User: The target is 1,6-anhydro-N-acetylmuramyl-L-alanine amidase AmpD.

Target sequence: MQLDTSTGLMQGARYAESPNCDARQHHDEPEAIIVHCISLPPGEYGGDQVERFFGNQLNGDEHPYFAEIAALTVSAHFFIRRDGELLQFVPTNQRAWHAGESYCLGRPLVNDFSIGIELEGLDTDADGFTAEQYSALNELVAELRANYPKIKSQHLFAHSDIAPGRKPDPGPYFDWQRVIGES

Starting nanobody, numbered sequentially like the target: QVQLVESGGGSVQAGGSLRLSCAASGSISSLDLMGWFRQAPGKEREGVAALNSEKGKTYYADSVKGRFTVSLDNAKNTVYLQMNSLKPEDTALYYCAAFRFWDLTDLISVSSLYWGQGTQVTVSA

Folding the sequences together gives this model.
């Protein structure tokens, strides 16, 4: 993996552009990484539905859950599949829409100063996340921190940490001990 | 924790009716969408019918519209599937599912998902 900071594009990721991004308003670069999980349908892995969702192309007629969410306009910077494949939806120099109402490092509006990383998974899946996902996540975090020195080793947070009581992810089966540089 | 227990499956001749029940227990006060999925041998699991308990909004697969009705008894925390005019192609293992929506307004990772064990429905020609 190699980040081009002038474009915000990660060499080694498949780029699938999301329209759900904009300029950072009050920050020049990210200072935190927020870890999420997602699967569409929930608990089903391997399809293109998450990519379609972040591209505003999810068809609400295909599943009762999609009927509830298809109109949402949300994104993340990166998505790590169960086999460790890395996708990128938003350049790192742009704001992705992943955190919502949030608080992190003594500050609100976490989208404006963070990178959102999604792991393919489900917060309630007791099988947790794959070794390939942890390997890809650790490589990605290392590359991001090498290019964005404001992201300190302790600046990795769960979505549930920054939005307590509102968001559950990545859930109790995500093993923080397997994340290198986490304190 | 949410537990879902299905009942009401069985065998019926084509044109007949069955009513499935799914009783929910545990931390159920925040369940937002409850419904039914099915999987026939050699096929992918598909959504059949679902109901959003807060909004009353329903979902039906095209293959069951007009024949199946989903409903909820809030006092019993039980979702039902009334299946009328059954066809052999409705033969499948029927699963109850429940979704907890955390916040749908602006965010990713929007639900938790719970499944029942399934109940068999067999429709003979």
């Amino acid at each position: 993996m190699q980040l081009d900071t002038s474009t915000g594009l990660m060499q080694g990721a498949r780029y699938a552009e999301s329209p759900n991004c904009d300029a950072r308003q009050h920050h020049d670069e990210p200072e935190a990484i927020i870890v999420h999980c997602i699967s569409l349908p929930p608990g089903e892995y391997g399809g293109d539905q998450v990519e379609r969702f972040f591209g505003n192309q999810l068809n609400g007629d295909e599943h009762p859950y999609f009927a509830e969410i298809a109109a949402l306009t949300v994104s993340a910077h990166f998505f790590i599949r169960r086999d460790g494949e890395l996708l990128q939806f938003v350049p790192t120099n742009q704001r992705a829409w992943h955190a919502g109402e949030s608080y992190c490092l003594g500050r609100p509006l976490v989208n404006d100063f963070s990178i959102g990383i999604e792991l393919e998974g489900l917060d309630t899946d007791a099988d947790g996340f794959t070794a390939e996902q942890y390997s890809a996540l650790n490589e990605l975090v290392a590359e991001l921190r090498a290019n964005y020195p404001k992201i300190k080793s302790q600046h990795l947070f769960a979505h549930s940490d920054i939005a307590p009581g509102r968001k559950p992810d990545p859930g109790p089966y995500f093993d923080w001990q397997r994340v290198i540089g986490e304190s | 924790q949410v537990q879902l227990v299905e009942s009401g499956g069985g065998s019926v001749q084509a044109g007949g009716s069955l009513r499935l029940s799914c009783a929910a227990s545990g931390s159920i006060s925040s369940l937002d969408l409850m419904g039914w999925f099915r999987q026939a041998p050699g096929k992918e699991r598909e959504g059949v019918a679902a109901l959003n308990s807060e909004k009353g909004k329903t979902y039906y697969a095209d293959s069951v519209k007009g024949r199946f009705t989903v409903s909820l008894d809030n006092a019993k925390n039980t979702v039902y599937l009334q299946m009328n005019s059954l066809k052999p192609e409705d033969t499948a293992l029927y699963y109850c599912a429940a979704f907890r929506f955390w916040d749908l307004t602006d965010l990713i990772s929007v639900s938790s998902l719970y499944w029942g064990q399934g109940t068999q429905v067999t429709v003979s020609a």

Advisor: All structures and outcomes here come from computation, not from measurement.

User: The first trial is Leu33→Gln/Phe99→Arg. Nanobody Leu33, in CDR1, rests on target Pro64, and Phe99, in CDR3, on target Pro42, His63 and Tyr65. Does the variant gain or lose affinity?

Advisor: It is predicted to lose a great deal, so the starting design remains the parent, the base for further swaps. No reliable binding pose emerges. Polar and charged side chains probably suit this ring-rich surface poorly, but neither swap can be blamed individually.

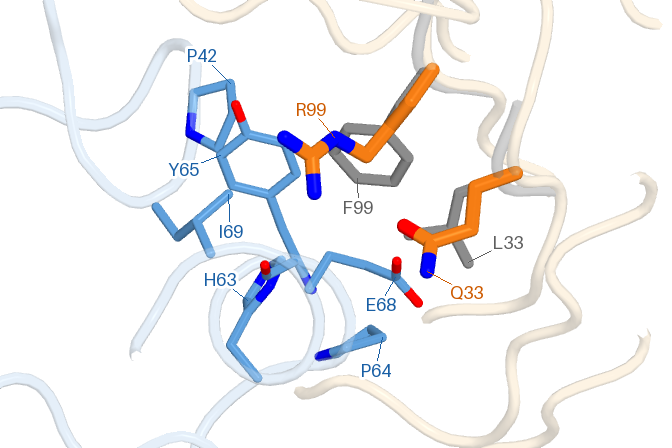
Leu33→Gln/Phe99→Arg overlaid on the starting pose near target Pro42, His63, Pro64 and Tyr65, with old side chains gray, new ones orange and target residues blue. Throughout, dashed lines are the polar contacts of just the one model drawn; the text counts only contacts that most of the models share.

User: Tyr59 in CDR2 lies against target His63 and Pro64. Does Tyr59→Trp favour or disfavour binding?

Advisor: It favours binding in the model and becomes the parent. Tryptophan keeps those contacts and hydrogen-bonds to the target's Gly60 backbone, which may explain the gain. Elsewhere, nanobody Asp106 bonds to the target's Glu101 backbone, while nanobody Ile108 loses some packing.

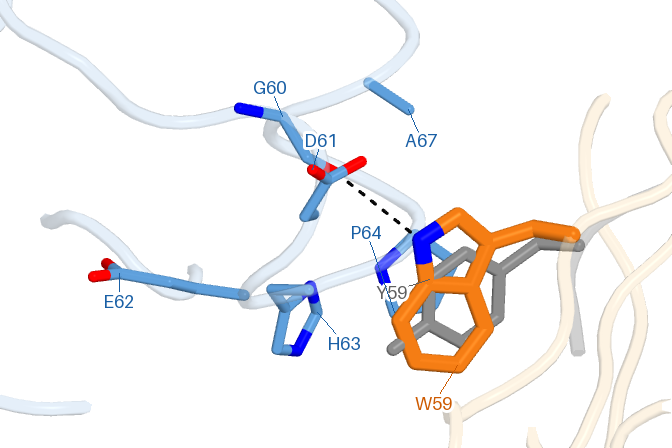
Tyr59→Trp beside target Gly60, His63 and Pro64.

User: Leu107 in CDR3 touches target Val74, and its backbone bonds to target Lys167. Is binding better after Leu107→Gly, or not?

Advisor: Better, the prediction says, and Gly107 carries forward. It only grazes target Val74, His98, Ala99, Gly100 and Lys167, but other CDR3 residues gain: Trp102 reaches target Gly165, Asp103 pairs backbones with target Arg166, and Leu104 meets target Ile69. Removing the side chain probably lets the loop settle closer.

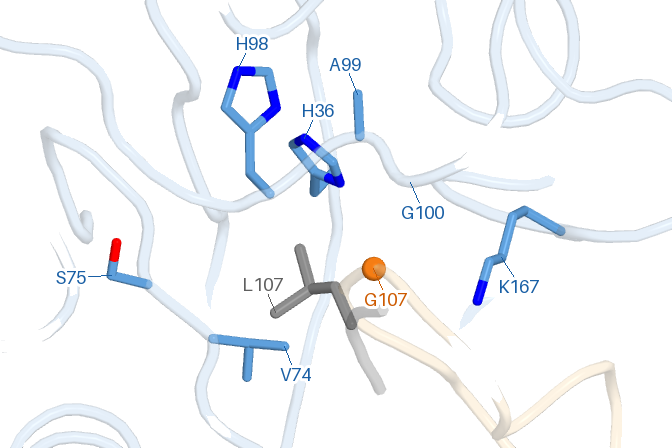
Leu107→Gly among target Val74, His98, Ala99, Gly100 and Lys167.

User: Trp59 now bonds to target Gly60 and lies along target Asp61, His63 and Pro64. Should I worry that Trp59→Tyr might wreck binding?

Advisor: No, predicted binding stays about level, and the parent keeps Trp59. Tyrosine touches only target Pro64, and nanobody Phe37 and Ala50 lose their packing. New backbone bonds from nanobody Val110 and Ser111 to target Tyr65 may compensate. Tryptophan's earlier advantage apparently depends on the rest of the design.

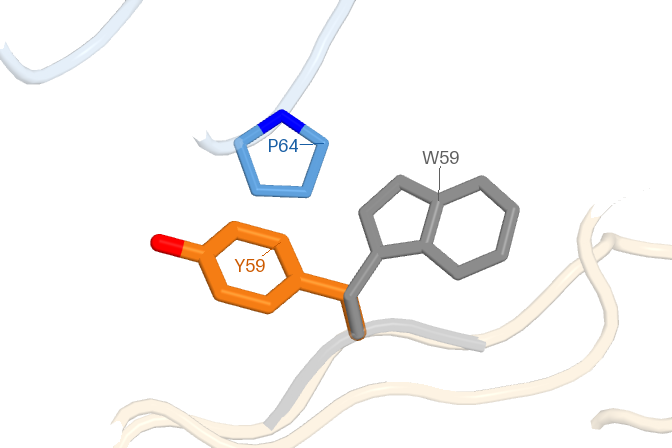
Trp59→Tyr beside target Pro64, with the parent overlaid on the new pose.

User: Phe99 sits against target Pro42, His63 and Tyr65. Explain whether Phe99→Trp gains or loses affinity.

Advisor: It loses predicted affinity and is dropped. Tryptophan retains only the contact with target Tyr65. Its double ring is probably too bulky to sit where the single ring does.

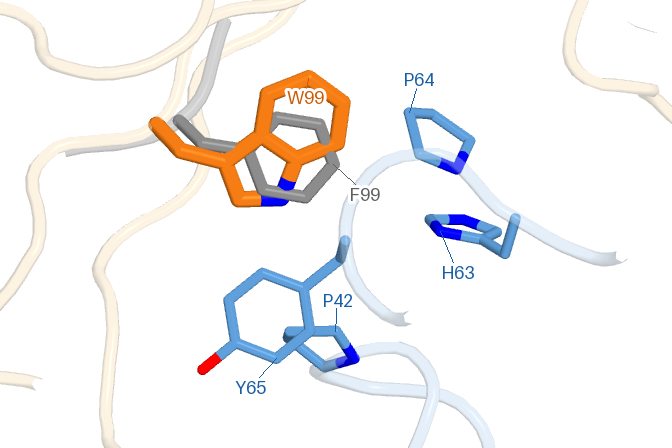
Phe99→Trp near target Pro42, His63, Pro64 and Tyr65.

User: Back to Trp59, which spans target Gly60, Asp61, His63 and Pro64. How does Trp59→Phe affect binding?

Advisor: The model finds little difference, so Trp59 stays. Phenylalanine behaves like tyrosine, touching only target Pro64, with the same shifts elsewhere. This suggests that tyrosine's hydroxyl adds little and that any of these aromatic rings can cover the proline.

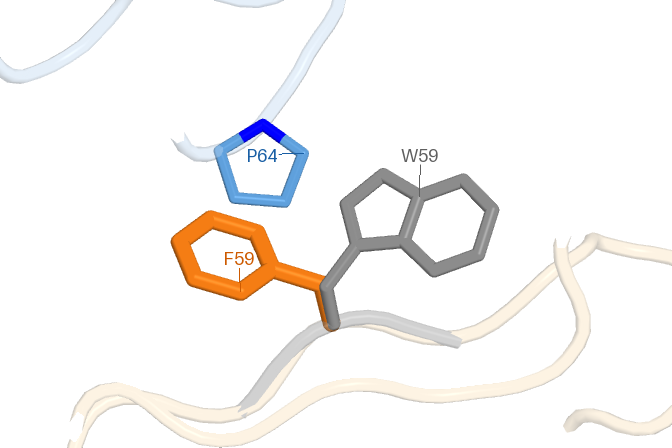
Trp59→Phe beside target Pro64, with the parent overlaid on the new pose.

User: Leu113 in CDR3 just brushes target Pro42. Does Leu113→Ser make binding better?

Advisor: No, it is predicted to be worse, and the parent stands. Serine lightly contacts target Pro42 and Leu122, while nanobody Phe99 comes away from target His63 and Tyr65. Leucine may matter mainly by holding that ring in position.

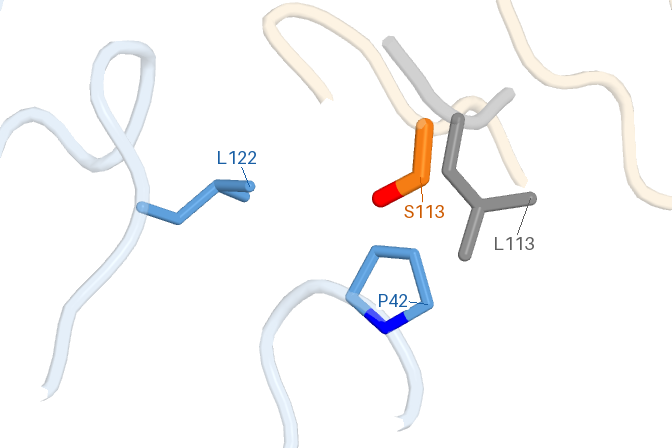
Leu113→Ser near target Pro42 and Leu122.

User: Ser111 in CDR3 both touches and hydrogen-bonds to target Tyr65. I'm worried about Ser111→Gly. Should I be?

Advisor: Yes, binding is predicted to worsen, so Ser111 stays. Glycine makes a backbone hydrogen bond to target Tyr65 but no longer packs against it. The lost contact, and perhaps a floppier loop, could account for the cost.

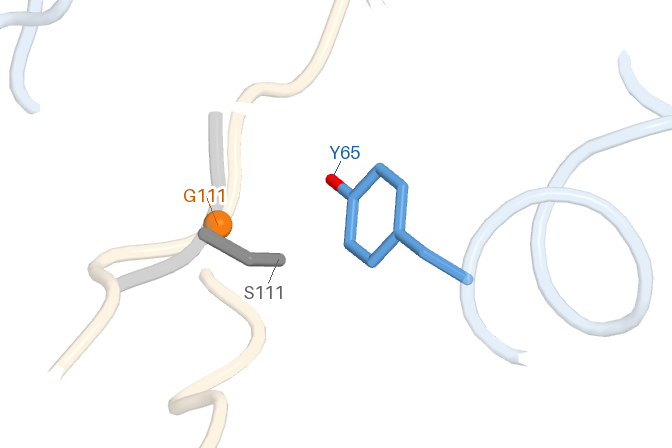
Ser111→Gly beside target Tyr65.

User: Gly107 skims target Val74, His98, Ala99, Gly100 and Lys167. Does affinity rise or fall with Gly107→Ala?

Advisor: Computed affinity falls, and glycine is retained. Alanine also makes only glancing contacts. Nanobody Asp103 loses its backbone pairing with target Arg166, and nanobody Asp106 loses its contacts with target Gly100 and Lys167. As with leucine, a side chain here seems to hinder the loop's fit, whether by crowding or by restricting the backbone.

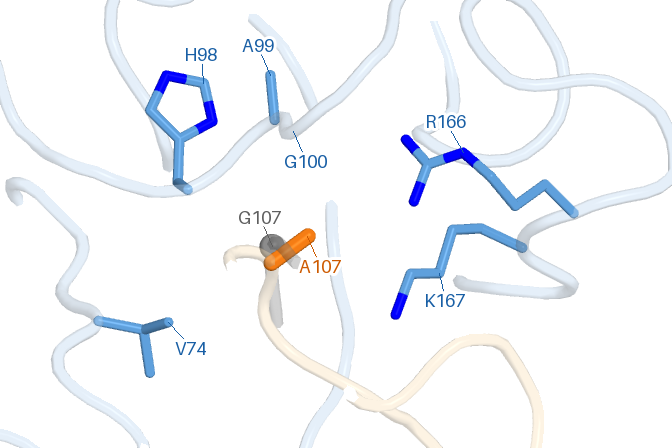
Gly107→Ala among target Val74, His98, Ala99, Gly100, Arg166 and Lys167.

User: Leu104 in CDR3 leans on target Ile69. Comment on whether Leu104→Ile favours binding.

Advisor: It neither helps nor hurts appreciably in the prediction, and the parent is unchanged. Isoleucine keeps the same contact, so this hydrophobic spot seems to accept either branching pattern.

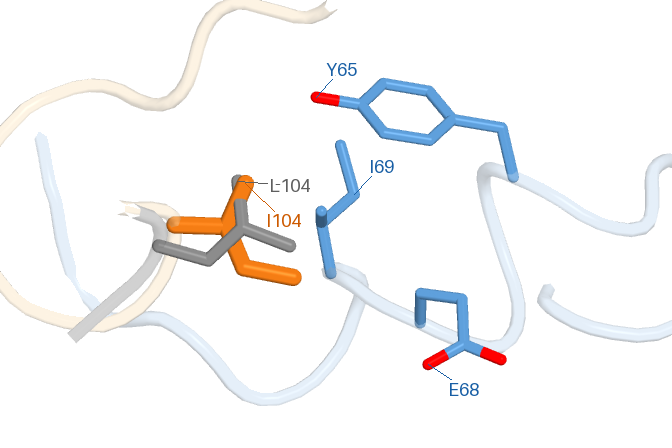
Leu104→Ile near target Tyr65, Glu68 and Ile69.

User: Leu33 still rests on target Pro64. Is binding better with Leu33→Gln alone?

Advisor: No, it is modelled as worse, and Leu33 stays. Glutamine touches target Pro64 and bonds to its backbone, but nanobody Phe99 loses contact with target Tyr65. The added bond apparently cannot replace leucine's hydrophobic fit. The larger loss in the first trial hints that Arg99 also hurt, although the parent was different then.

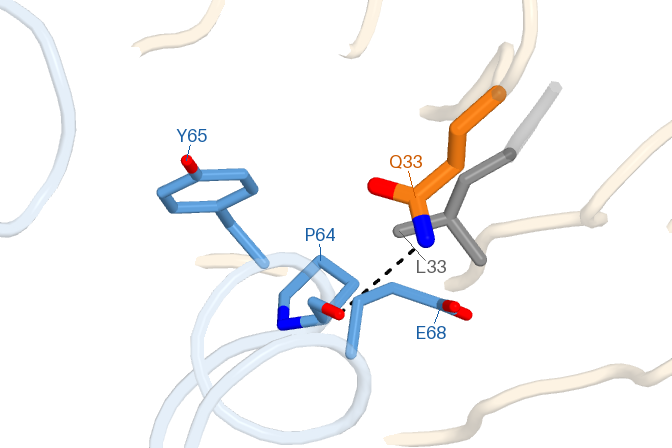
Leu33→Gln near target Pro64, Tyr65 and Glu68.

User: Phe99 contacts target Pro42, His63 and Tyr65, while Ser112 in CDR3 has no lasting target contact. Might Phe99→Tyr/Ser112→Glu wreck binding?

Advisor: No, the pair is predicted to enhance it and becomes the parent. Tyr99 keeps target Pro42 and Tyr65 but leaves His63, and Glu112 finds no stable partner either. The contacts don't explain the gain, and neither swap can be credited alone.

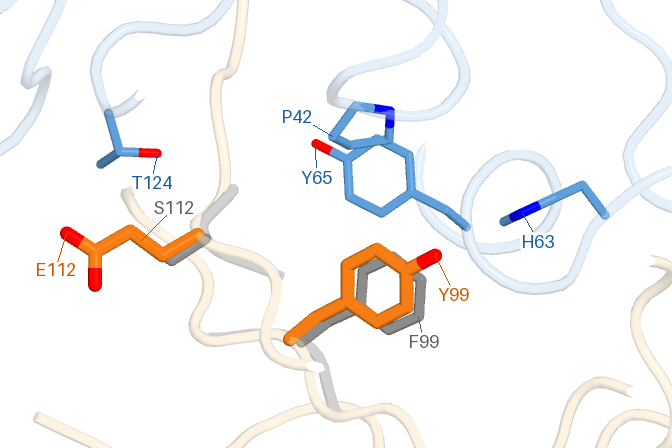
Phe99→Tyr/Ser112→Glu near target Pro42, His63, Tyr65 and Thr124.

User: Phe101 in CDR3 lies on target Tyr65 and Glu68. Does Phe101→Ile gain or lose affinity against this parent?

Advisor: The predicted loss is large, so Phe101 remains. Isoleucine touches the same residues, but nanobody Asp103 and Asp106 lose backbone bonds to target Arg166 and Lys167, respectively, and nanobody Ile108 slips off target Val74. The flat ring may brace the whole loop in a way a branched side chain cannot.

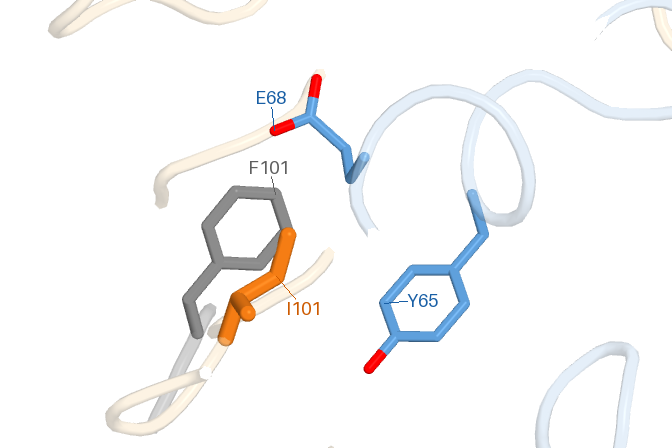
Phe101→Ile beside target Tyr65 and Glu68.

User: Thr105 in CDR3 has only a faint contact with target Leu72. Is Thr105→Asp favourable or unfavourable?

Advisor: Strongly unfavourable in the model, and it is discarded. Aspartate also just grazes target Leu72, yet the backbone bonds from nanobody Asp103 to target Arg166 and from nanobody Asp106 to target Lys167 disappear. Another negative charge among those aspartates may distort the loop.

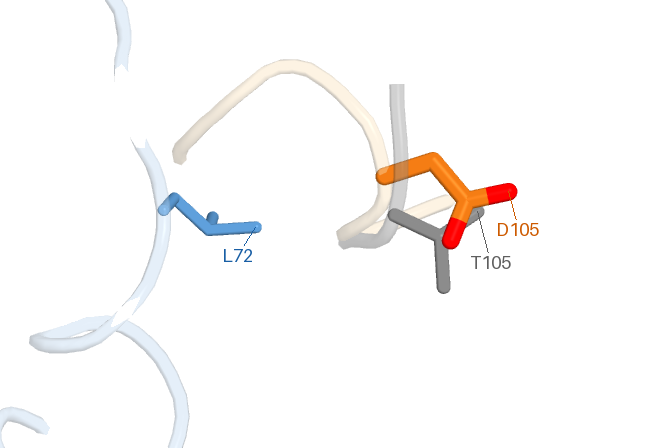
Thr105→Asp beside target Leu72.

User: Trp102 in CDR3 covers target Gly165, Arg166, Lys167 and Pro168, and Thr105 grazes target Leu72. Is binding better after Trp102→Phe/Thr105→Asp, or not?

Advisor: It is predicted to be worse, so the parent holds. Phe102 reaches only target Pro168, Asp105 remains marginal against target Leu72, and nanobody Asp103 again loses its backbone pairing with target Arg166. The drop is smaller than with Thr105→Asp alone, so it cannot be pinned on the smaller ring. The contacts don't explain why the pair suffers less.

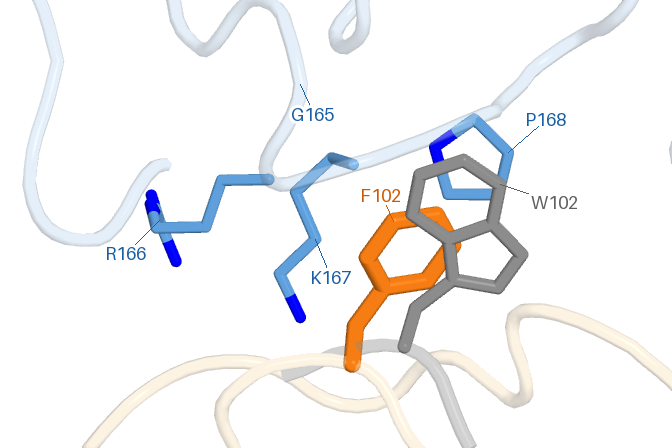
Trp102→Phe beside target Gly165, Arg166, Lys167 and Pro168.

User: Which design is best overall?

Advisor: The one carrying Tyr59→Trp/Phe99→Tyr/Leu107→Gly/Ser112→Glu. It is predicted to bind far better than the start, with a confidently modelled interface.

Its sequence is: QVQLVESGGGSVQAGGSLRLSCAASGSISSLDLMGWFRQAPGKEREGVAALNSEKGKTWYADSVKGRFTVSLDNAKNTVYLQMNSLKPEDTALYYCAAYRFWDLTDGISVSELYWGQGTQVTVSA

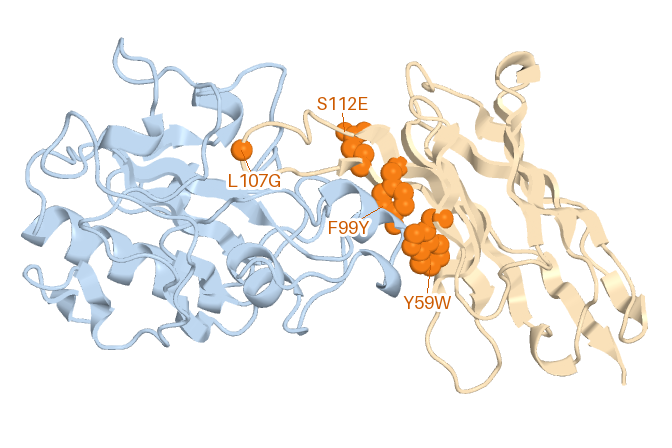
The final complex, with the target pale blue, the nanobody pale orange and side chains that differ from the start as orange spheres.

User: What does this target want from a binder?

Advisor: The predictions favour hydrophobic and aromatic cover over target Pro42, His63, Pro64 and Tyr65. On the nanobody, that means Leu33, Phe37, an aromatic residue at 59, a single aromatic ring at 99 and Phe101. Tyr99 does best when paired with Glu112. Ser111 supplies a hydrogen bond to target Tyr65, Asn52 bonds to target Glu68, and Leu113 seems to give support.

They also favour a closely seated CDR3. Trp102 lies along target Gly165 to Pro168, Asp103 forms a salt bridge with target Arg166, and the backbones of Asp103 and Asp106 bond to the target's Arg166–Lys167 stretch. Nanobody Ile108 nestles among target Phe54, Val74 and His98, though it, Phe37, Asn52 and both aspartates are never swapped. Position 107 does best as glycine, and 104 accepts leucine or isoleucine.

The models argue against glutamine at 33, tryptophan and probably arginine at 99, a side chain at 107, glycine at 111 and serine at 113. Above all, avoid isoleucine at 101 and aspartate at 105, where large predicted losses accompany broken backbone bonds to target Arg166 and Lys167.